Q: What is the starting design, and how does it sit? The target is a SpoIIAA-like protein from Pontibacter, possibly a single domain of it.

Target: MIIPNKFLKLDYNPTKDILLVDWPNMHSYTLPEVTYIINEVVETVRSYDIKRILTDTRQSKVTVPMEEYAGIINNLALQLASTRLQKFAKLKTPDPDRETISSNAAALVVGSIMYRSFESMEEAIEWLVES

Starting antibody Fv: VH: EVQLVQSGPELKKPGASVKVSCKASGYTFTDYAINWVRQAPGQGLEWMGWILTKNGMQTYADDFKGRFVFSLDTSVSTAYLQISSLKAEDTAVYYCERDVLHDNWGQGTLVTVSS VL: DIQVTQSPSSLSASVGDRVTITCITSTDRTLWFNWYQQKPGKVPKLLISGASKLKPGVPSRFSGSGSGTDFTLTISSLQPEDVATYYCLQESLYILTFGQGTKVEIK

A model of the two together, with the target as the first chain:
């Protein structure tokens, strides 16, 4: 099912309870725009009581300074921890700094949300649906 | 061991109804959706739809909206397929299979509709 | 509507031949993808899970590859017991779609 959103492609699979987040290329976006888009993900998870996320960052680019981006990603993790989200899978970006930022953010919410990064969609799905 | 055991073959006349059962064991029934799949004689596999065992929400493929109804009895870990107003073209093997990775199938139930 | 085009619809090959079966999907949003073998009067048997993961007990001559829209099942050295019809299954969003099937025979 497609969940309507102005900025994101949000595909929900009810039989797996997975929200697919298709991350746009944000190389021209400002810090407030990136923050707004990230907050839309949190609102969707809360409104639909979603337990699992798969996000694809493989083609996304961000021009926001990495220190500010890290602050946004840390806040995303903390907001998601206030929902009933259980698992968060990410398809790796080629940018090692962004991968490190994601891992550091996941460490803030250990015990609330399980996080893993994957090379392939199929490995991510298999992990997400494991009991 | 995960098992899906379906009811036996059915021979019906046109216009009758049939109810195929799919009894699950070896796992928590309400954790996994059940898909239904049709295979007419000599033909390929057709997805009919699924039912969520946790709340009864269901979806049908376009060709199966109408006479085909999915249901559950969670007290006996069983999913059902009911077909009403049977037609000769409903002659097929009907499979149930457990969602998530689609790796557990029932043995199939042959429904034969003939005058 | 999501379409899965499986080819060829049938093939005939000799024992020891390399056999390739393809499924092409109308969407690049594949969540899950399986390959099944079906012999007459039998339930479909899962061979390949998640595009490339060989199920336990399946001979190593079977392999799967692909992602996105293009998926391939390969039998590296066809054996007499491999005579069957093969199906792919694609899952996207909440819809399952089977390929039309490929009947494999020995010459």
């Amino acid at each position: 099912m497609i969940i309507p959103n102005k900025f994101l492609k949000l595909d929900y699979n009810p039989t797996k309870d997975i929200l697919l987040v298709d991350w746009p290329n944000m190389h021209s976006y400002t810090l407030p725009e990136v923050t707004y888009i990230i907050n839309e993900v949190v609102e969707t998870v809360r409104s639909y009581d979603i337990k699992r996320i798969l996000t694809d960052t493989r083609q996304s680019k961000v021009t926001v300074p990495m220190e500010e981006y890290a602050g946004i990603i840390n806040n995303l993790a903390l907001q998601l921890a206030s929902t009933r989200l259980q698992k968060f899978a990410k398809l790796k970006t080629p940018d090692p700094d962004r991968e490190t930022i994601s891992s550091n953010a996941a460490a803030l919410v250990v015990g609330s949300i399980m996080y893993r990064s994957f090379e392939s969609m199929e490995e991510a799905i298999e992990w997400l649906v494991e009991s | 061991e995960v098992q899906l055991v379906q009811s036996g073959p059915e021979l019906k006349k046109p216009g009758a109804s049939v109810k195929v059962s799919c009894k699950a064991s070896g796992y928590t029934f309400t954790d996994y959706a059940i898909n239904w799949v049709r295979q007419a004689p000599g033909q390929g596999l057709e997805w009919m739809g699924w039912i969520l065992t946790k709340n009864g929400m269901q979806t049908y493929a376009d060709d199966f909206k109408g006479r085909f109804v999915f249901s559950l009895d969670t007290s006996v870990s069983t999913a059902y397929l009911q077909i009403s107003s049977l037609k000769a073209e409903d002659t097929a093997v009907y499979y149930c299979e457990r969602d998530v990775l689609h790796d557990n199938w029932g043995q199939g139930t042959l429904v034969t509709v003939s005058s | 509507d999501i379409q899965v085009t499986q080819s060829p619809s049938s093939l005939s090959a000799s024992v020891g031949d390399r056999v390739t079966i393809t499924c092409i999907t109308s969407t690049d949003r594949t969540l899950w993808f399986n390959w099944y073998q079906q012999k007459p009067g039998k339930v479909p048997k899962l061979l390949i899970s998640g595009a490339s993961k060989l199920k336990p007990g399946v001979p190593s001559r079977f392999s799967g590859s692909g992602s996105g829209t293009d998926f391939t099942l390969t039998i590296s050295s066809l054996q007499p017991e491999d005579v069957a019809t093969y199906y792919c299954l694609q899952e996207s969003l909440y819809i399952l779609t089977f390929g039309q099937g490929t009947k494999v025979e020995i010459k």

A: Numbering is sequential along each chain; H: and L: mark the antibody's heavy and light chains, and unprefixed residues are the target's. The heavy chain covers the Pro14–Lys16 loop and reaches Val129. The light chain spans the strand carrying Asp11 and Asn13 and the helix carrying Glu122, Ile125 and Glu126. All structures and binding effects here are computed and would need experiments to confirm them.

Q: What does L:G50N do?

A: It is predicted to destabilize the complex. L:Gly50 only grazes Glu122, and with asparagine no reliable binding pose emerges. There may be little room for a side chain beside this helix.

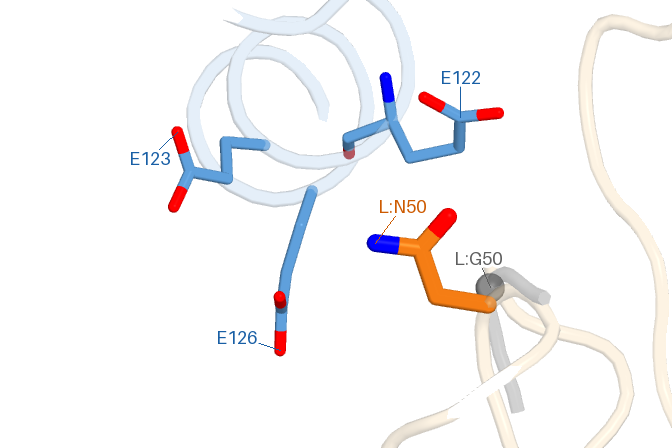
L:G50N near Glu122, Glu123 and Glu126, with the old side chain gray, the new one orange and target residues blue. These views use one predicted model apiece and draw its polar contacts as dashes; the text goes by what most predictions agree on, which may be fewer bonds.

Q: And L:E91S, in CDR-L3?

A: Predicted binding is weaker. L:Glu91 hydrogen-bonds to Asn13 and forms a salt bridge with Lys16. The mutant's placement is uncertain, but short, neutral serine is unlikely to replace both interactions.

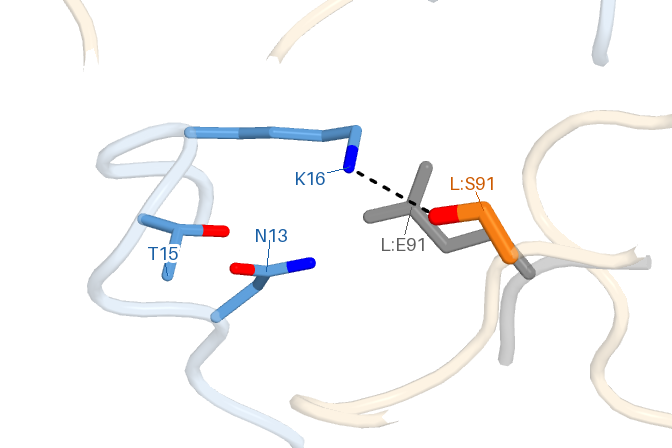
L:E91S with Asn13, Thr15 and Lys16.

Q: How does H:A33V fare?

A: Predicted affinity decreases. H:Ala33 rests against Thr15, while the valine mutant has no dependable pose. A branched side chain may crowd a spot that suits a methyl group.

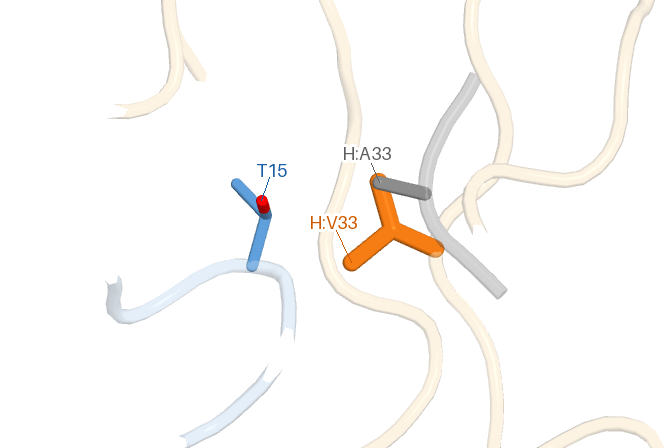
H:A33V beside Thr15.

Q: What about H:L52Q with H:D99L?

A: The pair is predicted to destabilize the complex, and its geometry is unclear. H:Leu52 lies against Pro14 and Thr15; H:Asp99 hydrogen-bonds to Thr15 and pairs with Lys16. One change makes a hydrophobic contact polar and the other removes a charge, so either could be responsible.

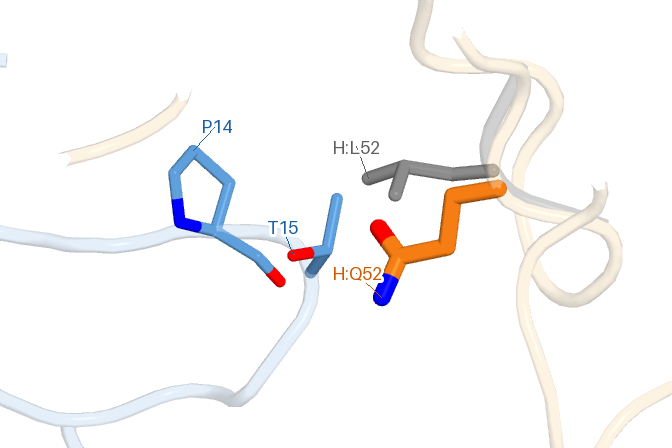
H:L52Q near Pro14 and Thr15, with the mutant overlaid on the earlier design's pose.

Q: What happens with L:S92Y?

A: Predicted affinity increases greatly, making this the running best. L:Ser92 has no lasting target contact, and tyrosine merely brushes Ile2. Elsewhere, L:Leu93 gains contact with Ile2 and H:Tyr32 hydrogen-bonds to the Val129 backbone, while L:Arg29 loses its salt bridge with Asp22. The ring may help indirectly, since its own contact hardly explains so large a gain.

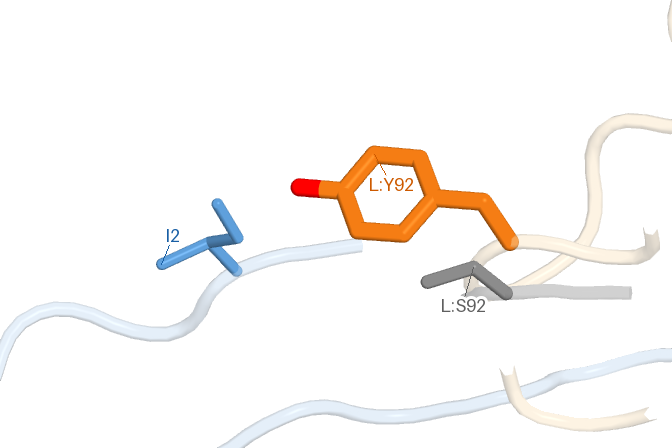
L:S92Y beside Ile2.

Q: On that background, what does H:D99R do?

A: Predicted binding is far weaker, with no trustworthy pose. The aspartate that engages Thr15 and Lys16 becomes a long, positive side chain, which would probably repel the lysine.

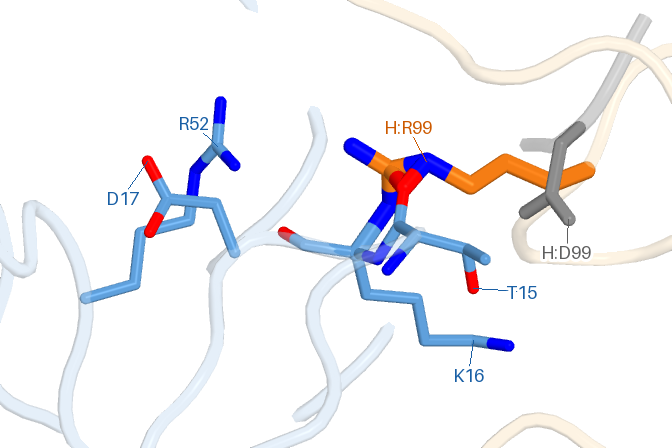
H:D99R with Thr15, Lys16, Asp17 and Arg52.

Q: And H:L52D?

A: Predicted affinity decreases sharply. In the running best, H:Leu52 contacts Thr15; the mutant cannot be placed with confidence. Aspartate offers less hydrophobic surface and is costly to shield from water, which may explain the drop.

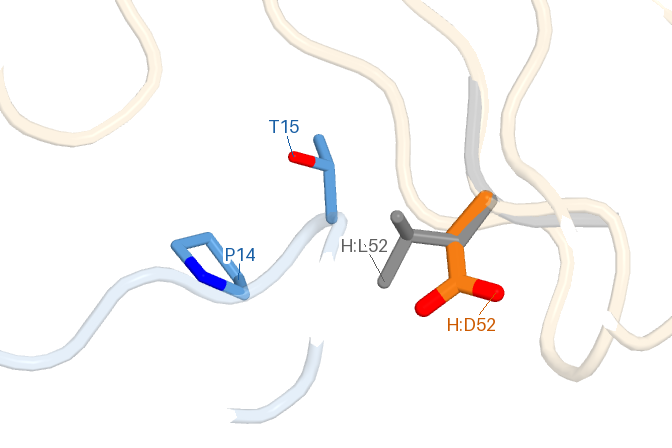
H:L52D near Pro14 and Thr15, superimposed on the earlier design's pose.

Q: What about L:W32F?

A: It is predicted to destabilize the complex severely. L:Trp32 lies across Glu122, Ile125 and Glu126, and phenylalanine yields no clear binding arrangement. Being aromatic seems insufficient: this helix face may need the broader indole ring.

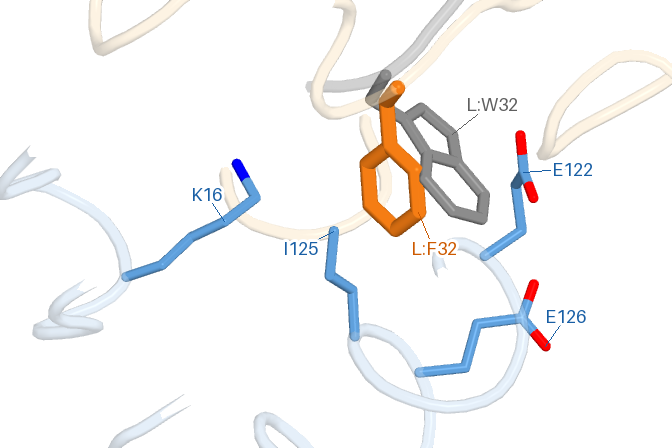
L:W32F with Lys16, Glu122, Ile125 and Glu126.

Q: How do H:Y32T and H:A33N fare together?

A: Predicted binding is much weaker. H:Tyr32 hydrogen-bonds to Ser131 and the Val129 backbone, whereas threonine keeps no regular contact. H:Asn33 trades alanine's packing on Thr15 for a hydrogen bond to its backbone, and H:Lys54 loses a salt bridge with Asp17. The new bond apparently cannot offset the losses, though the two changes cannot be judged separately.

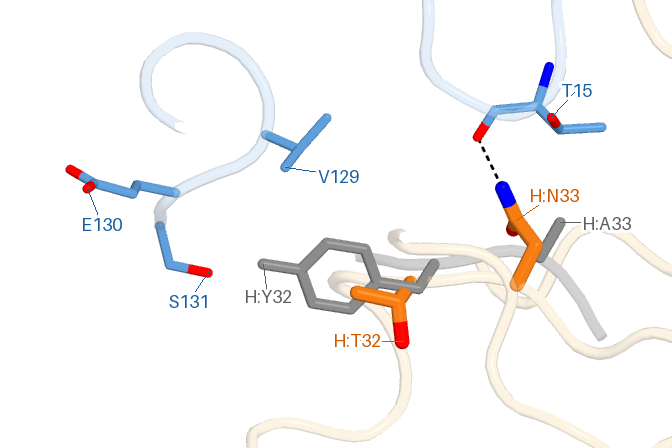
H:Y32T and H:A33N with Thr15, Val129, Glu130 and Ser131.

Q: And L:L93E with L:Y94F?

A: Predicted affinity decreases substantially. L:Leu93 nestles against Met1, Ile2 and Asp11. Glutamate keeps the backbone hydrogen bond to Asn13 but loses that packing and brings negative charge close to Asp11. L:Phe94 retains tyrosine's contacts with Met1 and Pro14. L:Lys53 gains packing on Glu126, while L:Glu91 loses its bond to Asn13. Repulsion is a plausible cause, although neither change is isolated.

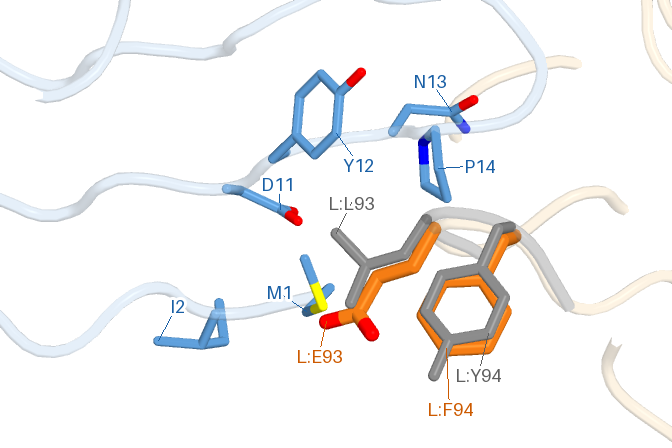
L:L93E and L:Y94F with Met1, Ile2 and Asp11 through Pro14.

Q: What does L:L31F do?

A: It is predicted to stabilize the complex and joins L:S92Y in the running best. L:Leu31 touches Asn13, Lys16, Leu20 and Ile125. Phenylalanine keeps the last three and reaches Ile18, though L:Leu93 loses contact with Ile2. The larger ring probably fills this mostly hydrophobic patch between strand and helix more fully.

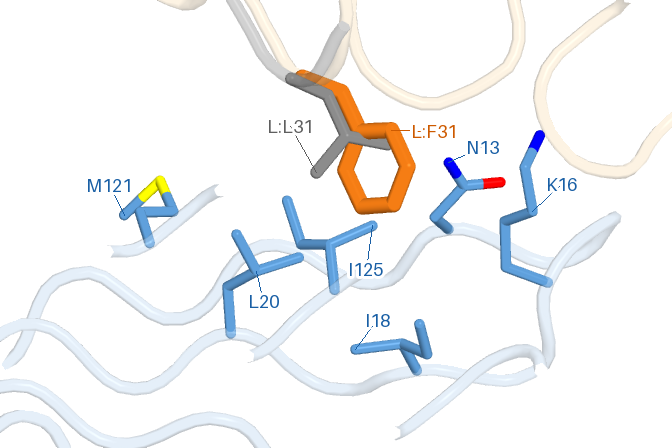
L:L31F among Asn13, Lys16, Ile18, Leu20, Met121 and Ile125.

Q: What about H:W50N with L:Y94T?

A: Predicted binding is weaker. H:Trp50 covers Pro14 and Thr15, but asparagine only skims Thr15. L:Thr94 keeps tyrosine's Pro14 contact and exchanges Met1 for Asn13 and Thr15. L:Leu93 loses its backbone bond to Asn13, and H:Lys54 approaches the like-charged Lys51. Removing two rings may leave the loop poorly enclosed, with each one's share unknown.

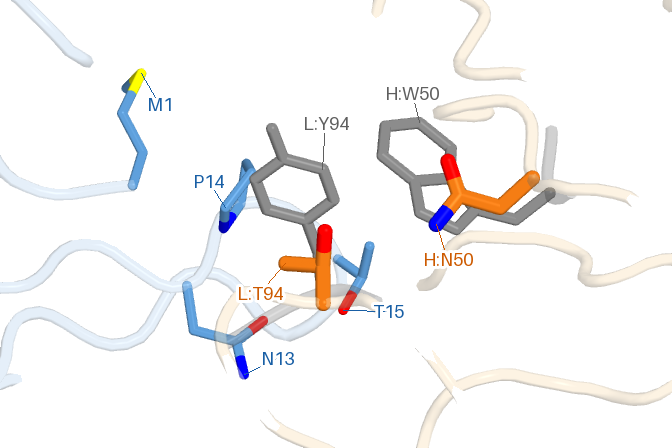
H:W50N and L:Y94T with Met1, Asn13, Pro14 and Thr15.

Q: How do H:M57Q and L:L93S fare?

A: Predicted affinity increases, and both enter the running best. Neither H:Met57 nor H:Gln57 consistently touches the target. L:Ser93 replaces leucine's packing on Met1 and Asp11 with hydrogen bonds to the Met1 backbone and Asp11, keeping the backbone bond to Asn13. Salt bridges form from L:Asp28 to Lys9 and from L:Arg29 to Asp22, and L:Phe31 gains contact with Asn13, while H:Val100 loses its backbone bond to Lys16. A small hydroxyl plausibly suits Asp11 better than leucine or glutamate does, but H:M57Q may also contribute.

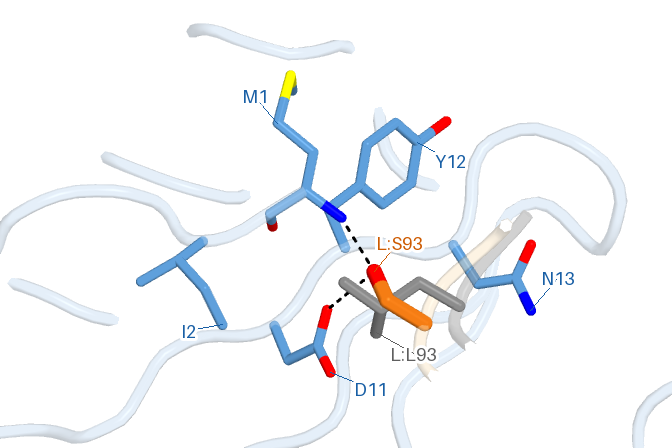
L:L93S with Met1, Ile2, Asp11, Tyr12 and Asn13.

Q: And H:L101N with L:E91F?

A: Together they are predicted to destabilize the complex markedly, leaving the pose unresolved. H:Leu101 leans on Glu126 and Val129, and asparagine is less hydrophobic. Phenylalanine cannot reproduce L:Glu91's bonds to Asn13 and Lys16. That fits the earlier L:E91S result, though both changes could matter.

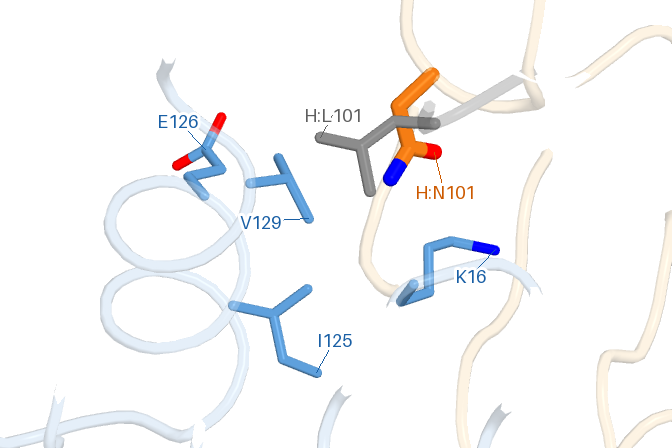
H:L101N with Lys16, Ile125, Glu126 and Val129, the mutant placed on the earlier design's pose.

Q: Which design is best overall?

A: The one carrying L:S92Y, L:L31F, L:L93S and H:M57Q. Its predicted binding is far stronger than the starting design's, and its interface is modelled with confidence.

Final sequences: VH: EVQLVQSGPELKKPGASVKVSCKASGYTFTDYAINWVRQAPGQGLEWMGWILTKNGQQTYADDFKGRFVFSLDTSVSTAYLQISSLKAEDTAVYYCERDVLHDNWGQGTLVTVSS VL: DIQVTQSPSSLSASVGDRVTITCITSTDRTFWFNWYQQKPGKVPKLLISGASKLKPGVPSRFSGSGSGTDFTLTISSLQPEDVATYYCLQEYSYILTFGQGTKVEIK

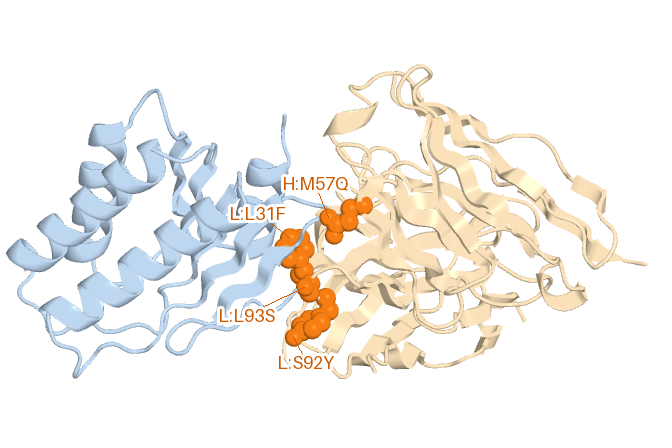
The final complex, with the target pale blue, the binder pale orange and side chains that differ from the start as orange spheres.

Q: What does this target want from a binder?

A: The predictions favor acidic partners for Lys16 at H:Asp99 and L:Glu91, which also hydrogen-bond to Thr15 and Asn13, respectively. Around Pro14 and Thr15, they favor small H:Ala33 and hydrophobic H:Leu52, with the H:Trp50 and L:Tyr94 rings supported only jointly. The helix and neighbouring strands appear to want broad aromatics, L:Trp32 and L:Phe31, with H:Leu101 against Val129.

L:Tyr92 gives the largest predicted gain, for unclear reasons. L:Ser93 offers a neutral hydrogen-bond donor to Asp11, while salt bridges to Lys9, Asp17, Asp22 and Glu126 complete the modelled interface.

The predictions argue against enlarging L:Gly50 or H:Ala33, shrinking L:Trp32, putting an acid in place of H:Leu52 or removing either acid beside Lys16. More tentatively, they disfavor a negative charge next to Asp11.